Q: The target is an Hpt domain-containing protein from Flavobacteriaceae, possibly a single domain of it: MDEVPNLDYICKLSAGNVTIKNKLINILKEEFPQDVINYHRKINNNELIEASQNVHKIKHKIMILGLVEDYNLSIKHELSLKENNIFFKEDFEIILKKISDYIIKIQE

The starting nanobody is: QVQLQESGGGLVQAGGSLRLSCAASGRTDSIVMMAWFRQTPGKEREFVAAILWFSGATLYADSVKGRLTISRGNAKNTVSLQMNVLKPDDTAVYYCAANAPIGGELEQYWGQGTQVTVSS

Predicted complex (target, then binder):
Amino acid sequence: MDEVPNLDYICKLSAGNVTIKNKLINILKEEFPQDVINYHRKINNNELIEASQNVHKIKHKIMILGLVEDYNLSIKHELSLKENNIFFKEDFEIILKKISDYIIKIQE
Amino acid sequence: QVQLQESGGGLVQAGGSLRLSCAASGRTDSIVMMAWFRQTPGKEREFVAAILWFSGATLYADSVKGRLTISRGNAKNTVSLQMNVLKPDDTAVYYCAANAPIGGELEQYWGQGTQVTVSS
């Protein structure tokens, strides 16, 4: 994957308002780690339908961070999980790590 | 691919209240955020409030915090803006906006706007 996370869409959503931009970033910083924990819990317990619901929530954060190809892959993973298929699991883990590493580095 | 229809604008006295509504139709399943913006003649469009569809988190401009409240409406794919303690400075055209991915891009859709006029 040659995509990197970025704040371009967050800047557009905030319409140049620094306070709103920072609030969006803080929401991602607070919510994403918990999203990952919840997803891993469902995968580890083989609750694949519930895991697909977690992927549904996560994919919108993937899109907001400008990761278009990763967003499309997350759709495929969501659909596969609904069919009790984990074919895209390892690919999705790469996306999760990329975002987790990025969020730690975002400076305010 | 997403159509937005505002309602609830009008004339109100300072200190009064008004409730705006916006209904989304079309390809609404992937909406990420819905928001309200406003614009007065001779000024740039200003962010007012937003609600993130996937988490329910709300965001407000400092100028409206505590007076205006965005929430999901009772109807499907509807957002409301409750406007309390209105001031003449709140006079503007209020636009509903929605953001949704289309063809790999996060696109922004706009309604036609609804006029809010606050008189002294």

A: Every structure and binding effect here is computed, and none is measured.

Q: Numbering sequentially along each chain, take the nanobody mutant Ser55Pro + Leu106Lys. Ser55 in CDR2 hydrogen-bonds to the target's Glu31. Leu106 in CDR3 rests against target Tyr9 and Met63, with a backbone hydrogen bond to Tyr9. What happens?

A: It underperforms the starting design in silico, with no reliable placement on the target. Proline removes a hydroxyl and lysine brings charge to a hydrophobic contact, so either could be responsible.

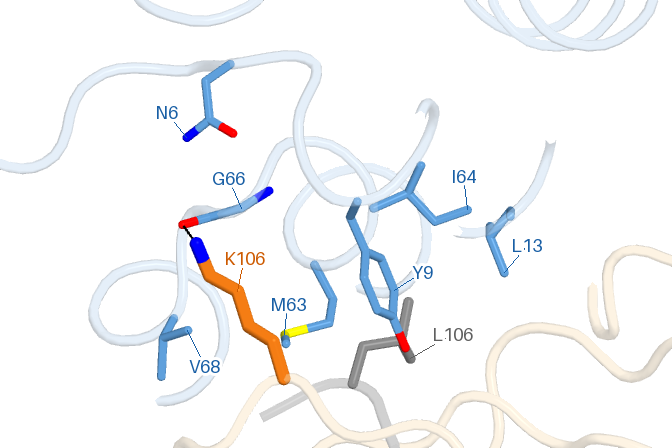
Leu106Lys near target Tyr9, Met63 and Ile64, with the old side chain gray, the new one orange and target residues blue. In every panel, a dashed line is a polar contact in that particular model; the text counts only contacts that most of the models share.

Q: What about Ser30Pro + Phe54Ile + Leu59Tyr? Ser30 in CDR1 grazes the target's His60. In CDR2, Phe54 lies against target His60, Lys61 and Ile64, and Leu59 against Ile20, Lys23 and Leu24.

A: This is predicted to impair binding severely, and no trustworthy complex emerges. Tyrosine may be too bulky for the leucine's place, but the three effects can't be separated.

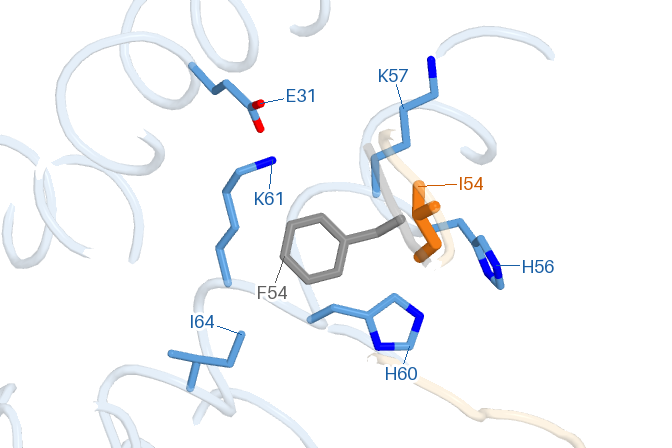
Phe54Ile, overlaid on the earlier design's pose, near target His60, Lys61 and Ile64.

Q: And Leu106Thr alone, at the contact with the target's Tyr9 and Met63?

A: It is computed to be unfavorable. Threonine still touches Tyr9 but loses Met63 and the backbone hydrogen bond. The binder's Glu105 also loses its bond to Tyr9, and its Val32 leaves target Ile64. Leucine's longer hydrophobic side chain probably steadies this whole region.

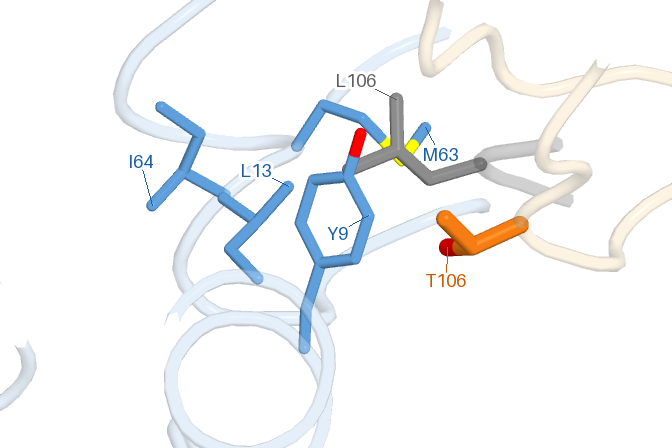
Leu106Thr beside target Tyr9 and Met63.

Q: How does Phe54Glu + Ser55Asn fare? It replaces the ring against the target's His60, Lys61 and Ile64, and the hydroxyl bonded to Glu31.

A: It underperforms badly in silico, and its position on the target is uncertain. The new glutamate might be repelled by Glu31, or asparagine might fail to reproduce serine's bond.

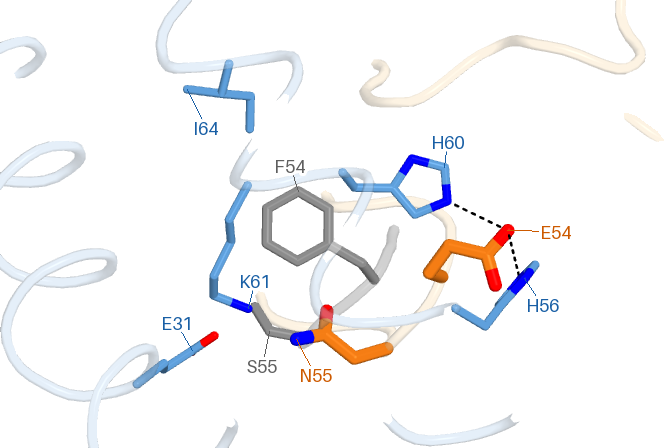
Phe54Glu + Ser55Asn near target Glu31, His60 and Lys61.

Q: Consider Ser30Asp + Ala57Ser + Gly104Ser. Ser30 skims the target's His60, Ala57 in CDR2 touches Ile27, and Gly104 in CDR3 brushes Tyr9, Met63 and Val68.

A: The trio is predicted to improve binding and becomes the best design so far. Asp30 forms a salt bridge with target Lys59, Ser57 keeps Ile27 while hydrogen-bonding to Glu31, and Ser104 meets Val68. These additions plausibly outweigh the binder's Val32 and Phe54 losing target Ile64, though no single substitution can be credited.

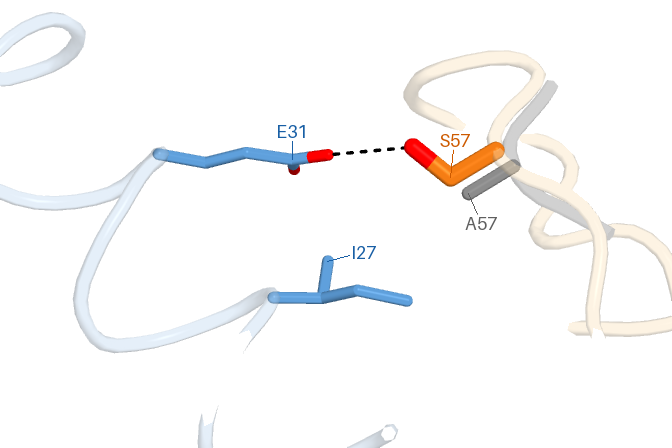
Ala57Ser beside target Ile27 and Glu31.

Q: On that new background, what does Asp29Asn do? Asp29 in CDR1 only just reaches the target's His56.

A: Predicted binding is essentially unchanged, so it isn't kept. Asn29 has no lasting contact, suggesting that charge matters little at this peripheral position.

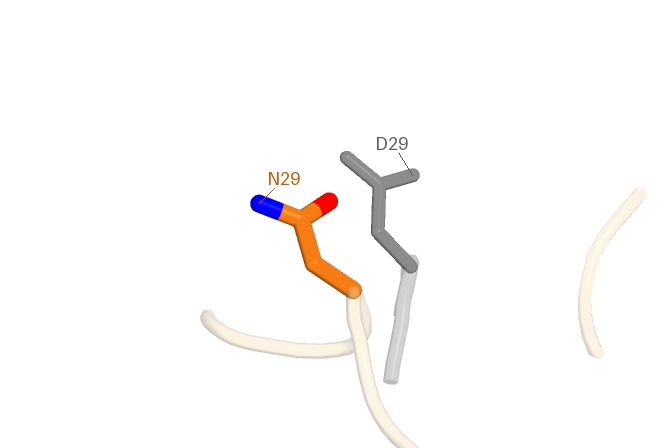
Asp29Asn, with no target residue close enough to draw.

Q: And Val32Ile, in CDR1, where valine currently touches the target's His60?

A: This mutant outperforms the best design so far in silico and replaces it. Ile32 keeps His60 and also reaches Met63 and Ile64. One extra carbon apparently fills space against the hydrophobic face of that helix while preserving valine's branched shape.

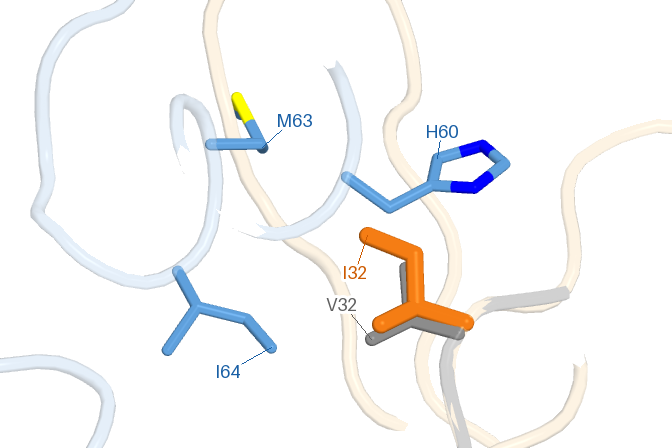
Val32Ile against target His60, Met63 and Ile64.

Q: What of Pro101Ser + Ser104Arg in CDR3? Pro101 sits against the target's Met63 and Tyr71, while Ser104 now lightly touches Tyr9, Met63 and Val68.

A: The pair is computed to be unfavorable. Arg104 contacts Val68 and forms a salt bridge with target Glu69, and the binder's Ile32 gains Tyr9. However, Ser101 keeps only Met63, and the binder's Asp30 loses its bridge to Lys59. Giving up proline's rigidity and its contact with Tyr71 may cost more than the new bridge returns.

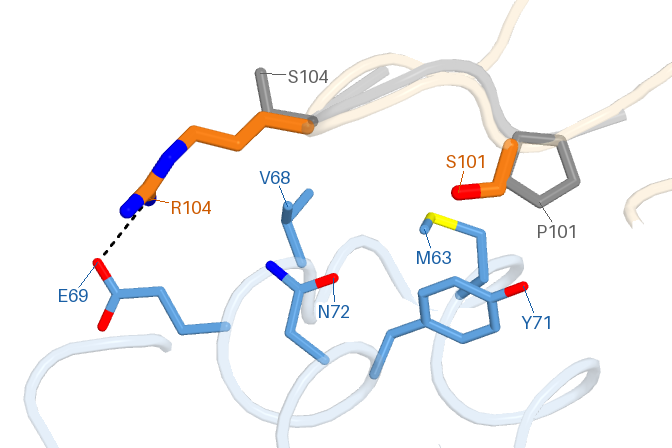
Pro101Ser + Ser104Arg near target Met63, Val68, Glu69 and Tyr71.

Q: Does Gly103Asp matter? This CDR3 glycine has no stable contact with the target.

A: It is neutral in silico and isn't adopted. Asp103 finds no partner either. The bridge from the binder's Asp30 to target Lys59 disappears, which suggests that bridge is dispensable.

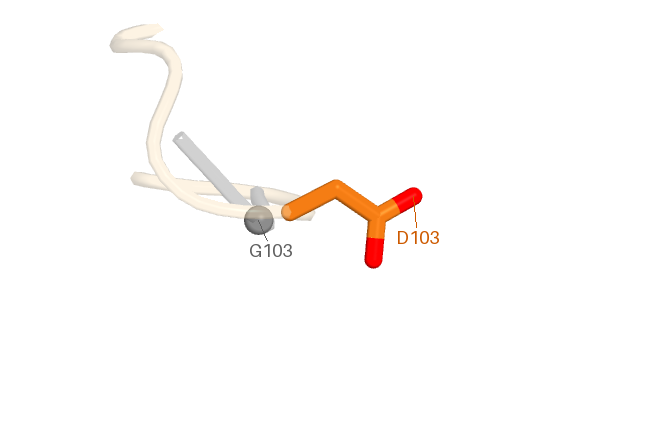
Gly103Asp, with no target residue near enough to show.

Q: Take Leu52Arg + Leu106Asp. Leu52 in CDR2 nestles against the target's Leu24 and Ile27, and Leu106 contacts Tyr9 through both packing and a backbone bond.

A: Binding is predicted to be greatly impaired, with no dependable docked arrangement. Both substitutions put charge where leucine covers nonpolar surface, probably shedding water at a cost that nothing repays.

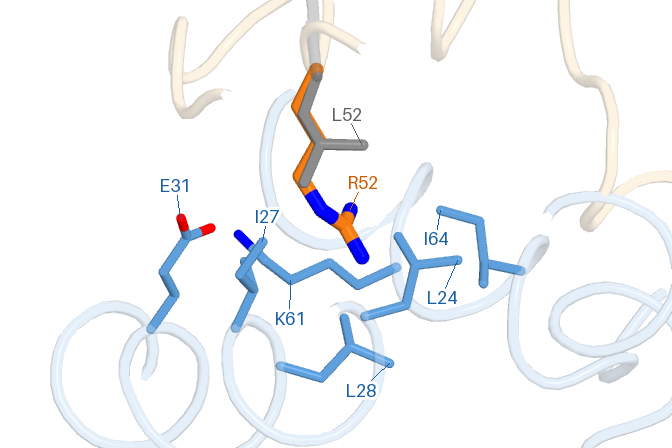
Leu52Arg, overlaid on the earlier design's pose, near target Leu24 and Ile27.

Q: What about Gln108Asn? Gln108 in CDR3 makes no persistent target contact.

A: It underperforms the best design so far in silico. The shorter Asn108 merely grazes the target's Lys12, and the contacts don't explain the decline.

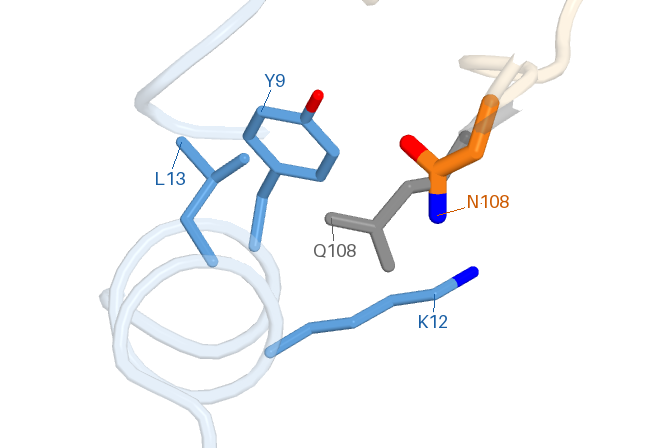
Gln108Asn near target Tyr9, Lys12 and Leu13.

Q: And Ile32Asn + Phe54Thr + Pro101His? Ile32 covers the target's His60, Met63 and Ile64, Phe54 now lies on His56 and His60, and Pro101 meets Met63 and Tyr71.

A: This is computed to be highly unfavorable. Asn32 trades its packing for a hydrogen bond to Tyr9. Thr54 adds target Lys57 and His101 adds Val68, but the binder's Leu52 loses Ile27 and its Asp30 loses the Lys59 bridge. Removing the hydrophobic side chain at 32 is a likely contributor, though it isn't isolated here.

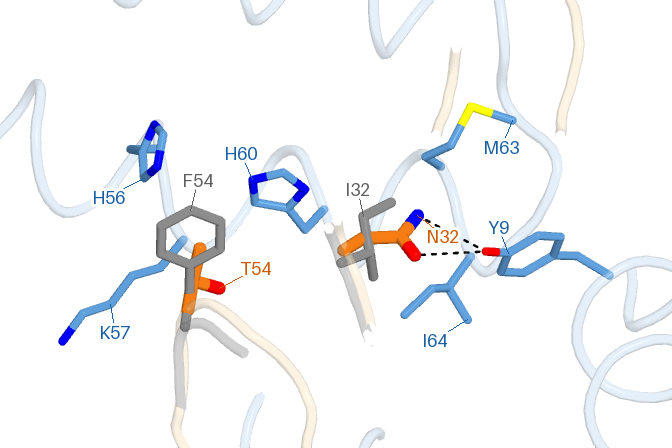
Ile32Asn + Phe54Thr near target Tyr9, His56, His60 and Ile64.

Q: How about Ile31Leu, at a CDR1 position with no regular target contact?

A: The prediction hardly moves, and the substitution is set aside. Leu31 only brushes the target's His60, so reshaping this side chain probably changes little.

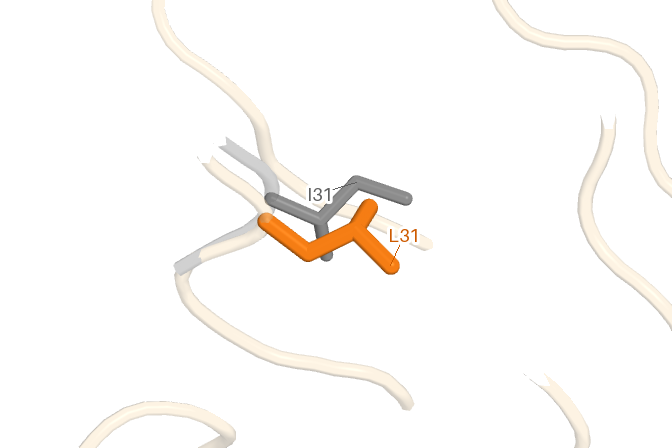
Ile31Leu, with no target residue within drawing range.

Q: What does Leu59Arg do? Leu59 now lies across the target's Leu24 and Ile27.

A: On its own, it is predicted to impair binding drastically, leaving no convincing pose. This hydrophobic patch seems to need a compact nonpolar partner, and the target's nearby Lys23 may also repel arginine.

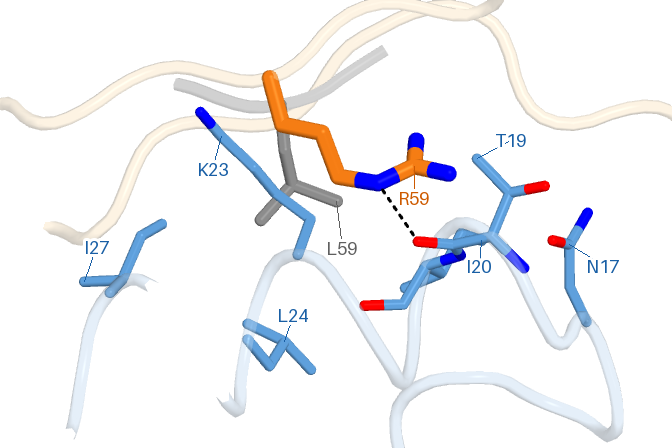
Leu59Arg near target Lys23, Leu24 and Ile27.

Q: Consider Ser55Lys + Asn99Ile. Ser55 hydrogen-bonds to the target's Glu31, and Asn99 in CDR3 touches Leu13.

A: The mutant underperforms by a wide margin in silico. Lys55 lies along Glu31 and forms a salt bridge with target Asp35, while Ile99 retains Leu13. The distant bridge may be a poor exchange for serine's short hydrogen bond, although isoleucine could also disturb its loop.

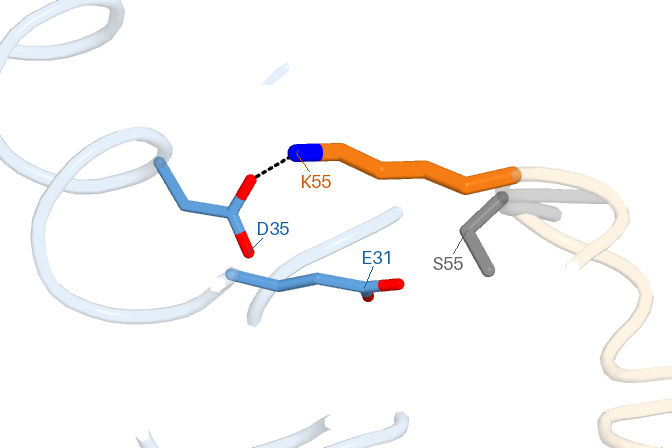
Ser55Lys beside target Glu31 and Asp35.

Q: And Thr58Ile + Leu59Tyr + Leu106Glu? Thr58 in CDR2 has no consistent contact, Leu59 rests on the target's Leu24 and Ile27, and Leu106 packs and bonds with Tyr9.

A: The combination is computed to be strongly unfavorable, and no binding mode is credible. Losing both leucines is the likely cause, since replacing either alone is also predicted to hurt.

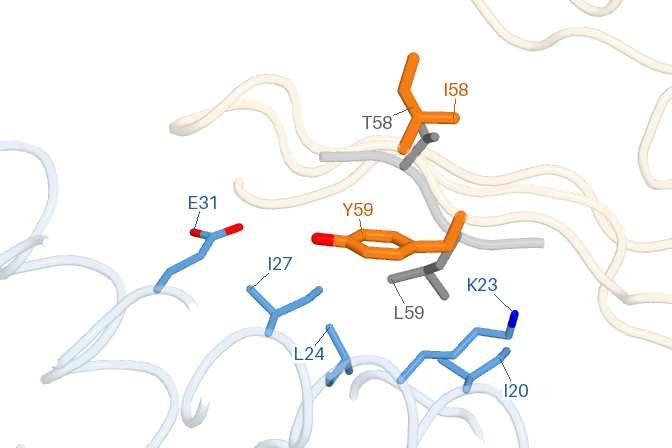
Thr58Ile + Leu59Tyr near target Lys23, Leu24 and Ile27.

Q: What happens with Ile31Val + Phe54Ser? Ile31 has no firm target contact, and Phe54 leans on the target's His56 and His60.

A: It outperforms the best design so far in silico and is carried forward. Val31 just skims His60, while Ser54 touches target Lys57 and His60 and hydrogen-bonds to the latter. A small hydroxyl may suit this polar spot. Threonine made no such bond in its mutant, but serine's share can't be separated from valine's.

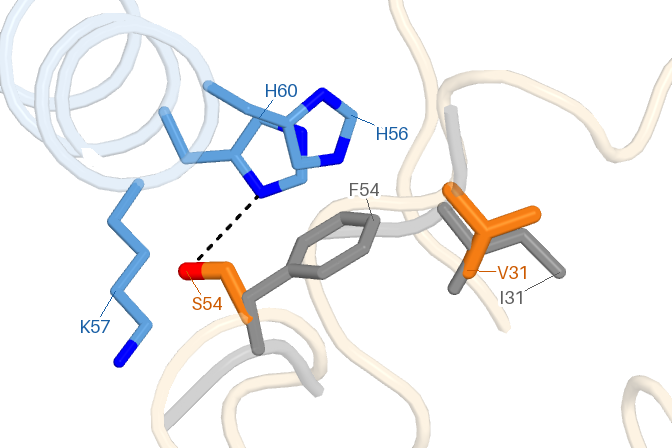
Ile31Val + Phe54Ser near target His56, Lys57 and His60.

Q: And Ser54Leu + Ser57Trp? Ser54 touches the target's Lys57 and bonds to His60, while Ser57 touches Ile27 and bonds to Glu31.

A: A large impairment of binding is predicted. Leu54 contacts target His56 and Lys57, and Trp57 keeps Ile27, but both hydrogen bonds vanish, as does a salt bridge from the binder's Asp62 to target Lys23. The binder's Leu52 gains Leu24 and its Ser104 gains Val68, yet added packing apparently can't replace those polar links.

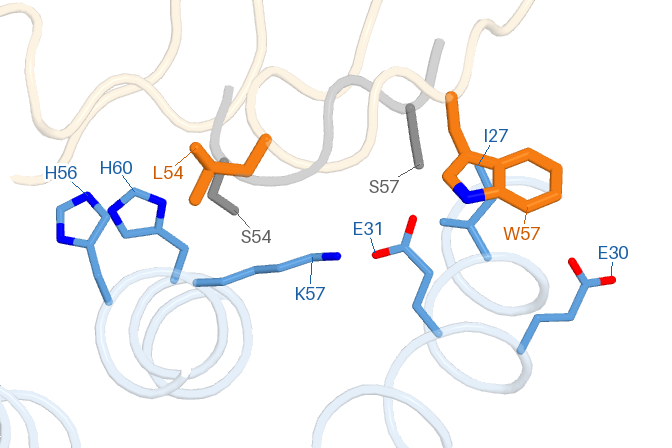
Ser54Leu + Ser57Trp near target Ile27, Glu31, His56 and Lys57.

Q: Which design is best overall?

A: The one carrying Ser30Asp + Ile31Val + Val32Ile + Phe54Ser + Ala57Ser + Gly104Ser. It far outperforms the start in silico, though its predicted interface is only moderately certain. Its sequence is: QVQLQESGGGLVQAGGSLRLSCAASGRTDDVIMMAWFRQTPGKEREFVAAILWSSGSTLYADSVKGRLTISRGNAKNTVSLQMNVLKPDDTAVYYCAANAPIGSELEQYWGQGTQVTVSS

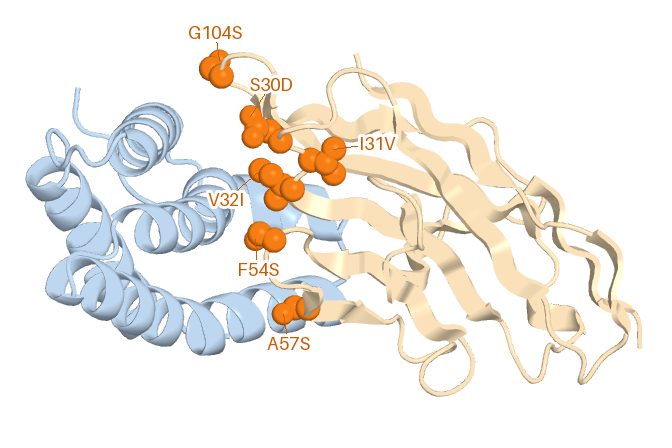
The final complex, with the target pale blue, the binder pale orange and side chains that differ from the start as orange spheres.

Q: What does this target want from a binder?

A: The predictions favor well-fitted hydrophobic side chains against its helices. The best supported are the binder's Ile32 on target His60, Met63 and Ile64, Leu59 on Leu24 and Ile27, and Leu106 on Tyr9 and Met63. Leu52 on target Ile27 and Pro101 on Met63 and Tyr71 also look worth keeping, though they change only in combinations.

Beside these patches, the predictions favor small hydrogen-bonding residues: serines at binder positions 55 and 57 for target Glu31, and at 54 for His60. The binder's Ser104, Glu105 and Leu106 all hydrogen-bond to target Tyr9. Asp30 ends up bonded to target Tyr71, so its earlier salt bridge seems optional.

They disfavor charge in place of the interface leucines, bulky replacements for the CDR2 serines, and new salt bridges gained at the expense of existing contacts. Binder positions 29, 31 and 103 tolerate the substitutions tried, but Gln108 shows that a residue with no steady contact can still matter to predicted binding.